Mutating a minibinder against a bacterial FeS cluster biogenesis domain-containing protein

The target is an FeS cluster biogenesis domain-containing protein from bacteria.

Target sequence: MSIEGQITAIEVTPEASMKLRELTADDPKRAVLRLYVAGRSCCSYFYGLAFDEKADDADAISEVAGLRVAIDPQSRPYCDGAKIEWVDGPEGTGFLVRNPSMSGTCGCSG

Starting binder sequence: QRYLFASAYYELGDALVRASEVDTPEAARRVLEEAIRRFRERLGGRVSSLIFTLHPDDGLAELVAEFLRRRPGFIVFRLN

Folding the sequences together gives this model.
């Protein structure tokens, strides 16, 4: 185990990584993928994704699957253990962000 | 300005949840319009793109998709 700094454990599936890199398309305004808490309900947290041109000094940075992921300090406690997935099939198209460690924080999920 | 960035994301997320809980498309549109306006004002256009995946169980999926489609800076996907 290597603890070299401010690494938040984020998982990005190979499919999600490929699609996110494709969407970046070498655009300097999309140099950073931002993962954030978009809200919460009784059962779970809602996560959001955005492209940003740079991270802020206070952001946690996770280098994962060839992506530079920035997480703001307010979202950081809810993003450790998050998994970013990509679906593109009969169920539809899009990114899913889940955090199993956070799904037990309200009674609806458990 | 940096903590403002984090706060703006949280406020936007909260507004999206609130918009998904209203009963009518017009009320949801009003919540979304206000939330996005505040978000952009606070960030000054810094964020280049927001990525959304709309779920079929969200009461707003079609409304949100239509609303965002008319605006630059959104990348929108849809589940069935």

All structures and binding outcomes here come from computation, and none has been measured.

Q: What happens with proline in place of the binder's Arg2, asparagine in place of Arg46 and arginine in place of Thr53?

A: Predicted binding is reduced, and the binder cannot be placed reliably. Among the loop residues, Arg2 rested on target Asp56, and Arg46 formed salt bridges with target Asp52 and Asp56. Thr53, in the first strand, hydrogen-bonded to the target's Phe95 backbone. Any of the mutations could be responsible.

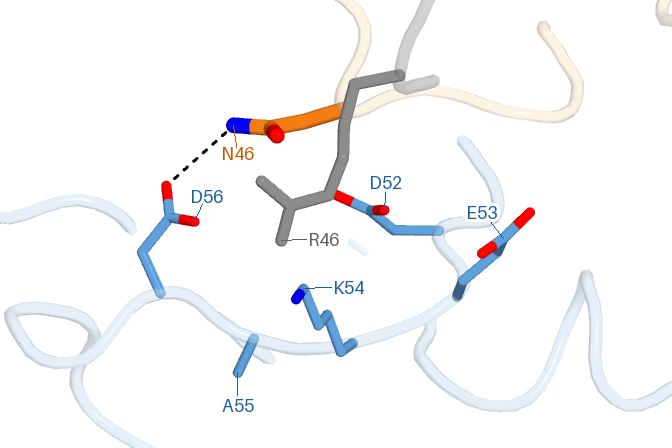
Asparagine (orange) in place of binder Arg46 (gray), with target Asp52, Lys54 and Asp56 (blue). Throughout, dashed lines are the polar contacts of just the one model drawn; a bond that most other predictions lack is treated as absent in the text.

Q: How does the starting binder fare with phenylalanine in place of Thr53, serine in place of Leu79 and tyrosine in place of Asn80?

A: It is predicted to bind worse, with no dependable pose. The original residues lay along target Pro90 to Phe95. Phenylalanine cannot make threonine's side-chain hydrogen bond, and serine offers less packing surface than leucine, but the effects are not separated.

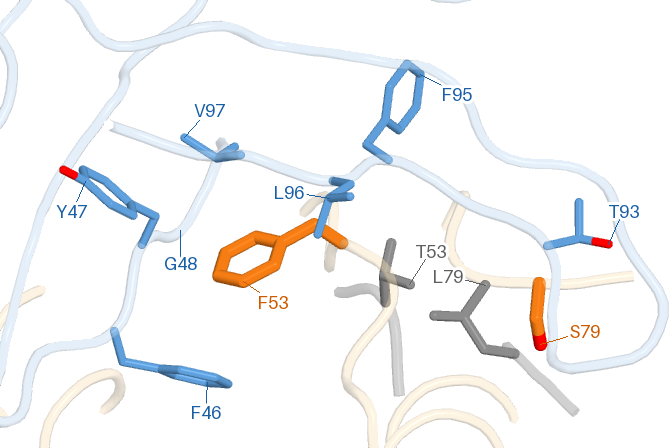
Phenylalanine in place of Thr53 and serine in place of Leu79, with target Thr93, Phe95 and Leu96.

Q: What about alanine in place of Arg46 and isoleucine in place of Phe77?

A: The pair is predicted to impair binding and leaves the pose uncertain. Phe77, in the binder's second strand, nestled among target Lys19, Leu23, Trp86 and Thr93 to Phe95. Branched isoleucine may fit there poorly, though Arg46's charge is removed too.

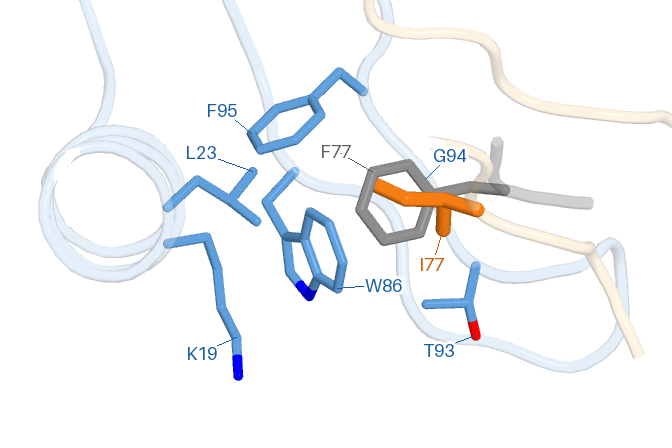
Isoleucine in place of Phe77, with target Leu23, Trp86 and Phe95.

Q: Suppose alanine in place of Arg46 comes with serine in place of Leu50?

A: Predicted binding is essentially unchanged, and the starting design remains the running best. Ala46 gives up the salt bridges, while Ser50, like the leucine, only grazes the target. Arg46 thus seems dispensable, which casts suspicion on Ile77 in the previous trial.

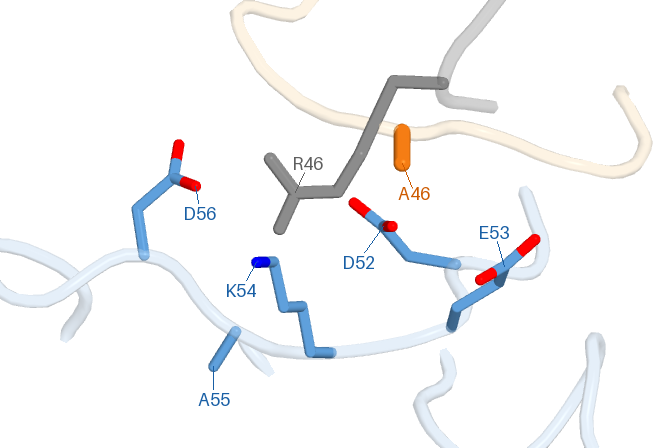
Alanine in place of Arg46, with target Asp52, Glu53 and Asp56.

Q: What does alanine in place of Val47 do, in the loop before the binder's first strand?

A: Predicted binding is improved, making this the running best. Valine only brushed target Ala50 and Phe51, whereas alanine packs against target Lys29 and makes a backbone hydrogen bond to Glu53. Binder Tyr3, Tyr9 and Arg46 also gain contacts, suggesting that the binder settles a little differently.

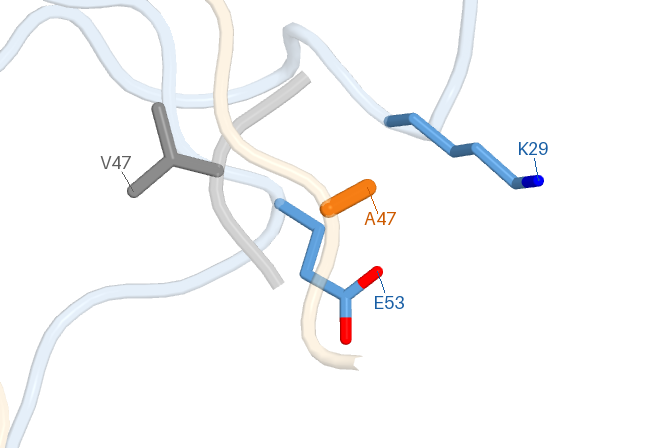
Alanine in place of Val47, with the old binder overlaid on the new pose beside target Lys29 and Glu53.

Q: Does glutamine in place of the terminal Asn80 matter?

A: Predicted binding is unchanged, so asparagine stays. Glutamine loses the hydrogen bond to the target's Pro90 backbone and the contact with Gly92, but keeps the backbone pairing with Glu91, which may matter more.

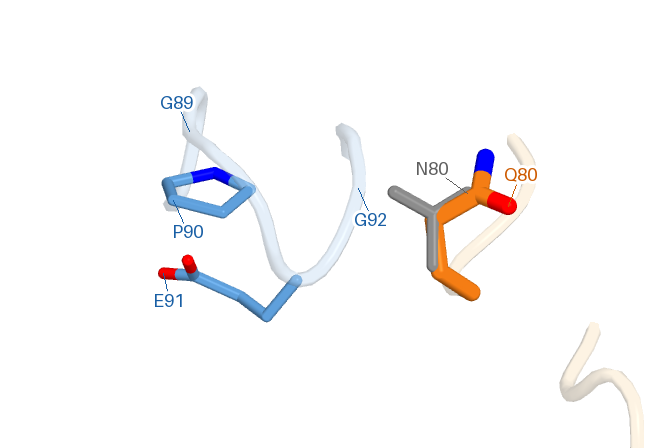
Glutamine in place of Asn80, with target Pro90, Glu91 and Gly92.

Q: What follows from histidine in place of Phe5, aspartate in place of Tyr9 and leucine in place of Phe77?

A: Predicted binding is greatly reduced, and no trustworthy pose emerges. In the binder's first helix, Phe5 touched target Asp56, while Tyr9 packed against target Arg34, Tyr36 and Ala50 and hydrogen-bonded to Asp52. Aspartate could be repelled by that acid, and Phe77's ring is gone too, so no single cause can be assigned.

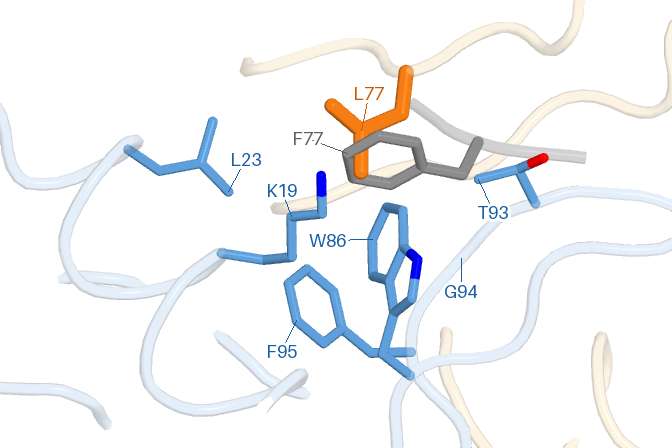
Leucine in place of Phe77, with target Lys19, Trp86 and Phe95.

Q: And glutamine in place of Phe77, alone?

A: Predicted binding stays about the same, and phenylalanine is kept. Glutamine loses contact with target Lys19, Trp86 and Thr93 but hydrogen-bonds to the target's Phe95 backbone, as binder Thr53 stops doing so. Binder Ser48 and Ser49 also gain hydrogen bonds. A ring is therefore not essential here, perhaps because polar contacts can compensate.

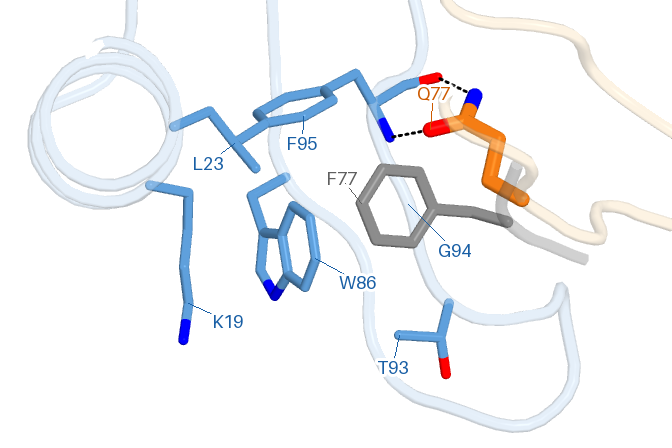
Glutamine in place of Phe77, with target Trp86, Gly94 and Phe95.

Q: What is the effect of aspartate in place of Ser49, in the first strand?

A: This mutation is predicted to improve binding and joins the running best. Aspartate keeps serine's backbone pairing with target Phe51 and adds a salt bridge to target Arg30. That charge match is the likely source of the gain.

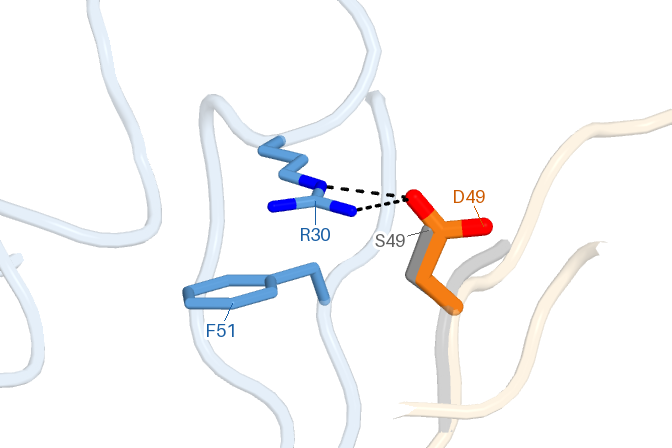
Aspartate in place of Ser49, with target Arg30 and Phe51.

Q: What comes of arginine in place of Val17, valine in place of Leu50 and tyrosine in place of Phe77?

A: The design is predicted to bind better, and all three are carried forward. In the helix, Val17 packed against target Phe46, while arginine skims target Ala38 and Gly39. Val50, a residue well suited to strands, rests on target Ala50, which leucine hardly reached. Tyr77 keeps the ring contacts except that with target Lys19. The contacts do not reveal which mutation helps.

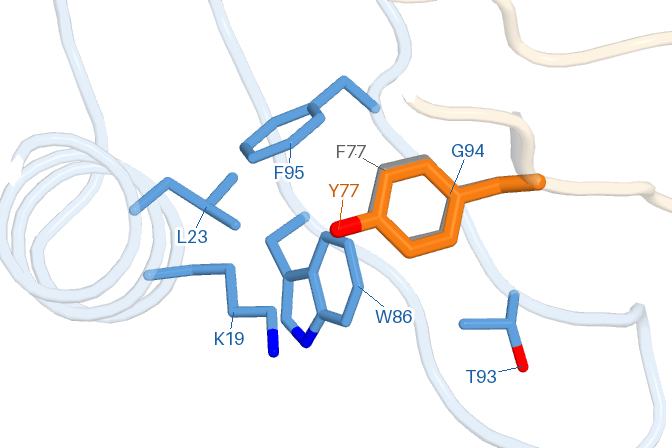
Tyrosine in place of Phe77, with target Trp86, Thr93 and Phe95.

Q: How about histidine in place of Gly13 and isoleucine in place of Ala47?

A: Predicted binding is improved, and both enter the running best. Glycine left the helix only just touching target Ala38, while histidine packs against Ala38 and Tyr36 and hydrogen-bonds to the latter. Ile47 keeps the contact with target Lys29 and makes a backbone hydrogen bond to Glu53, as alanine did when first introduced. Histidine filling a gap is a plausible explanation, but it is not tested alone.

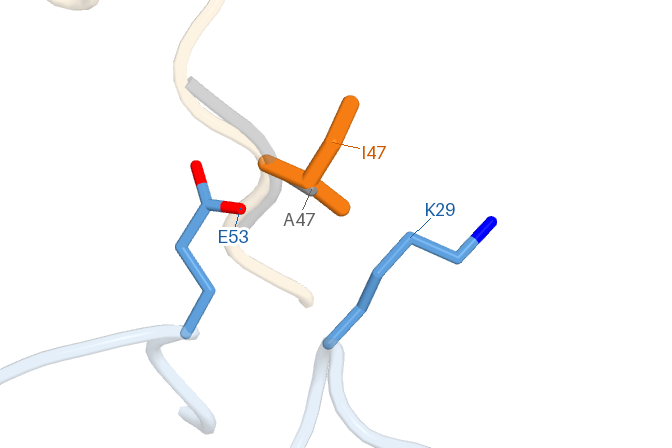
Isoleucine in place of Ala47, with target Lys29 and Glu53.

Q: What happens with phenylalanine in place of Tyr10, arginine in place of Asp14 and alanine in place of Ile47?

A: Predicted binding is about unchanged, and none is adopted. In the helix, Phe10 still touches target Ala38 and Gly39 but no longer Val37, and position 14 makes no lasting contact either way. Ala47 stays against target Lys29 without the hydrogen bond to Glu53.

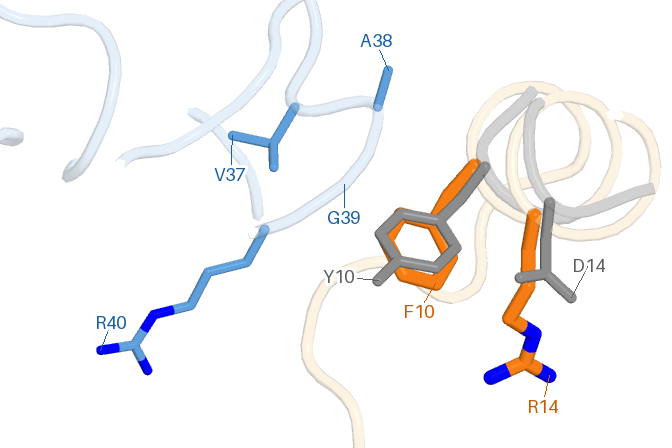
Phenylalanine in place of Tyr10 and arginine in place of Asp14, with target Val37 to Arg40.

Q: What does phenylalanine in place of Tyr10 do by itself?

A: It is predicted to impair binding. The contact with target Val37 again disappears, and binder Val50 leaves target Ala50. Tyrosine's hydroxyl may supply useful reach. The accompanying mutations in the previous trial may have offset its loss, though the contacts do not show how.

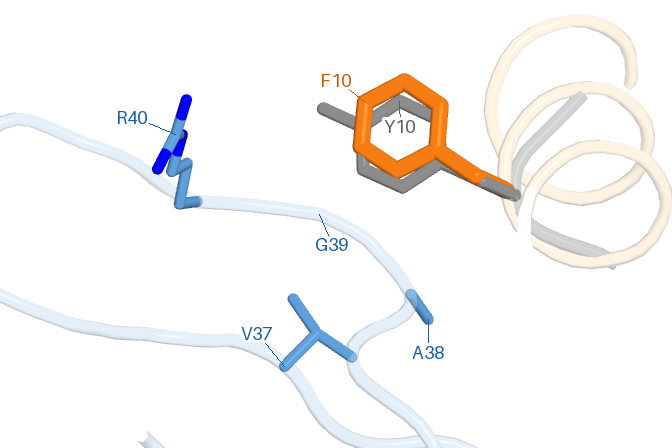
Phenylalanine in place of Tyr10, with target Val37, Ala38 and Gly39.

Q: What results from isoleucine in place of His13, arginine in place of Ile47 and arginine in place of Ser48?

A: The design is predicted to bind far worse. Ile13 loses histidine's hold on target Tyr36 and Ala38, and Arg47 brings positive charge close to target Lys29. Arg48 trades a hydrogen bond to the target's Phe51 backbone for a salt bridge with Asp52, but sits near target Arg34. Binder Tyr9 also loses its packing. Repulsion and a shifted helix may both contribute.

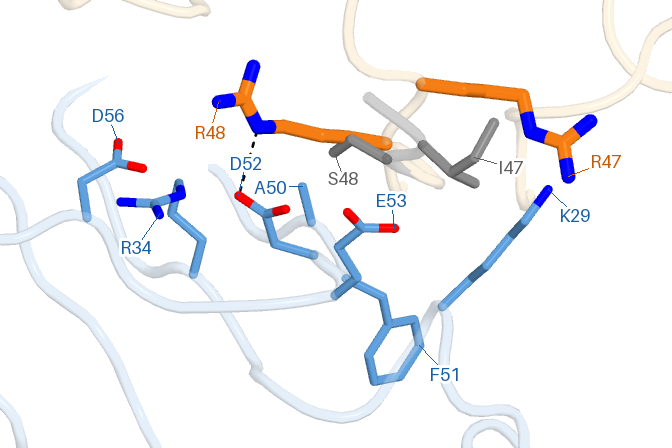
Arginine in place of both Ile47 and Ser48, with target Lys29, Arg34 and Asp52.

Q: What about arginine in place of Phe5 and leucine in place of Arg78?

A: Predicted binding is reduced. Where phenylalanine rested on target Asp56, Arg5 forms salt bridges with Asp52 and Asp56 but presses against the like-charged Arg34. Leu78 preserves the second strand's backbone pairing with target Thr93, while binder Ile47 and Val50 lose contacts. Repulsion may outweigh the salt bridges, although Leu78 could also be costly.

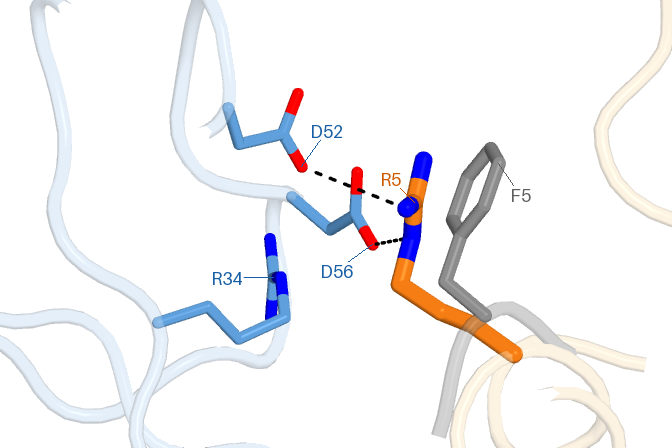
Arginine in place of Phe5, with target Arg34, Asp52 and Asp56.

Q: Does leucine in place of Phe52, in the first strand, make a difference?

A: Predicted binding is unchanged, so phenylalanine stays. Neither side chain touches the target consistently, which probably explains the indifference.

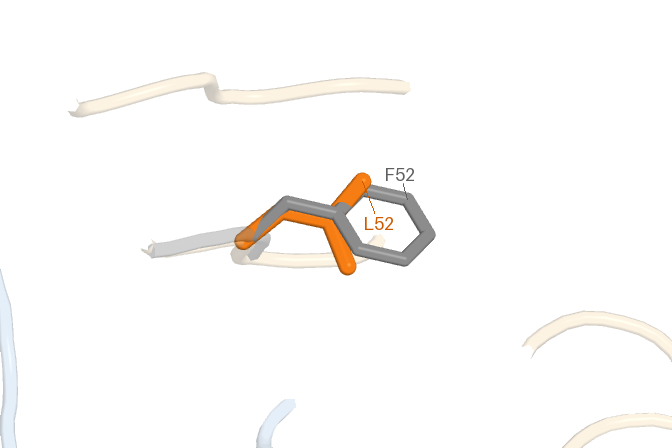
Leucine in place of Phe52, with no target residue near enough to draw.

The overall best design carries His13, Arg17, Ile47, Asp49, Val50 and Tyr77. It is predicted to bind far better than the start, with a confidently modelled interface.

Final binder sequence: QRYLFASAYYELHDALRRASEVDTPEAARRVLEEAIRRFRERLGGRISDVIFTLHPDDGLAELVAEFLRRRPGFIVYRLN

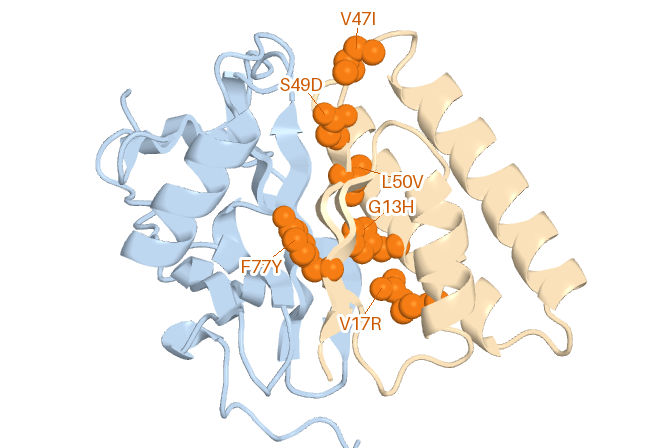
The final complex, with the target pale blue, the binder pale orange and side chains that differ from the start as orange spheres.

The predictions favor a binder that pairs backbones with the target in two places: binder Asp49 and Ile51 with target Phe51 and Leu49, and binder Arg78 and Asn80 with target Thr93 and Glu91. Between them, the favored design has nonpolar Ile51 and Ile75 against target Phe51, small polar Thr53 at the target's Phe95 backbone, and an aromatic ring at 77 against target Trp86 and Phe95, although glutamine is tolerated there.

The clearest side-chain preferences are an acid at binder position 49, facing target Arg30, and tyrosine over phenylalanine at 10. The favored helix also lays Tyr9 and His13 against target Tyr36, with Arg17 hydrogen-bonding to the target's Ala38 backbone, while alanine or isoleucine suits loop position 47. The predictions lean against adding arginine at binder positions 5, 47 or 48, near target Lys29 and Arg34, and against stripping several aromatic contacts at once, though these warnings rest on combined mutations.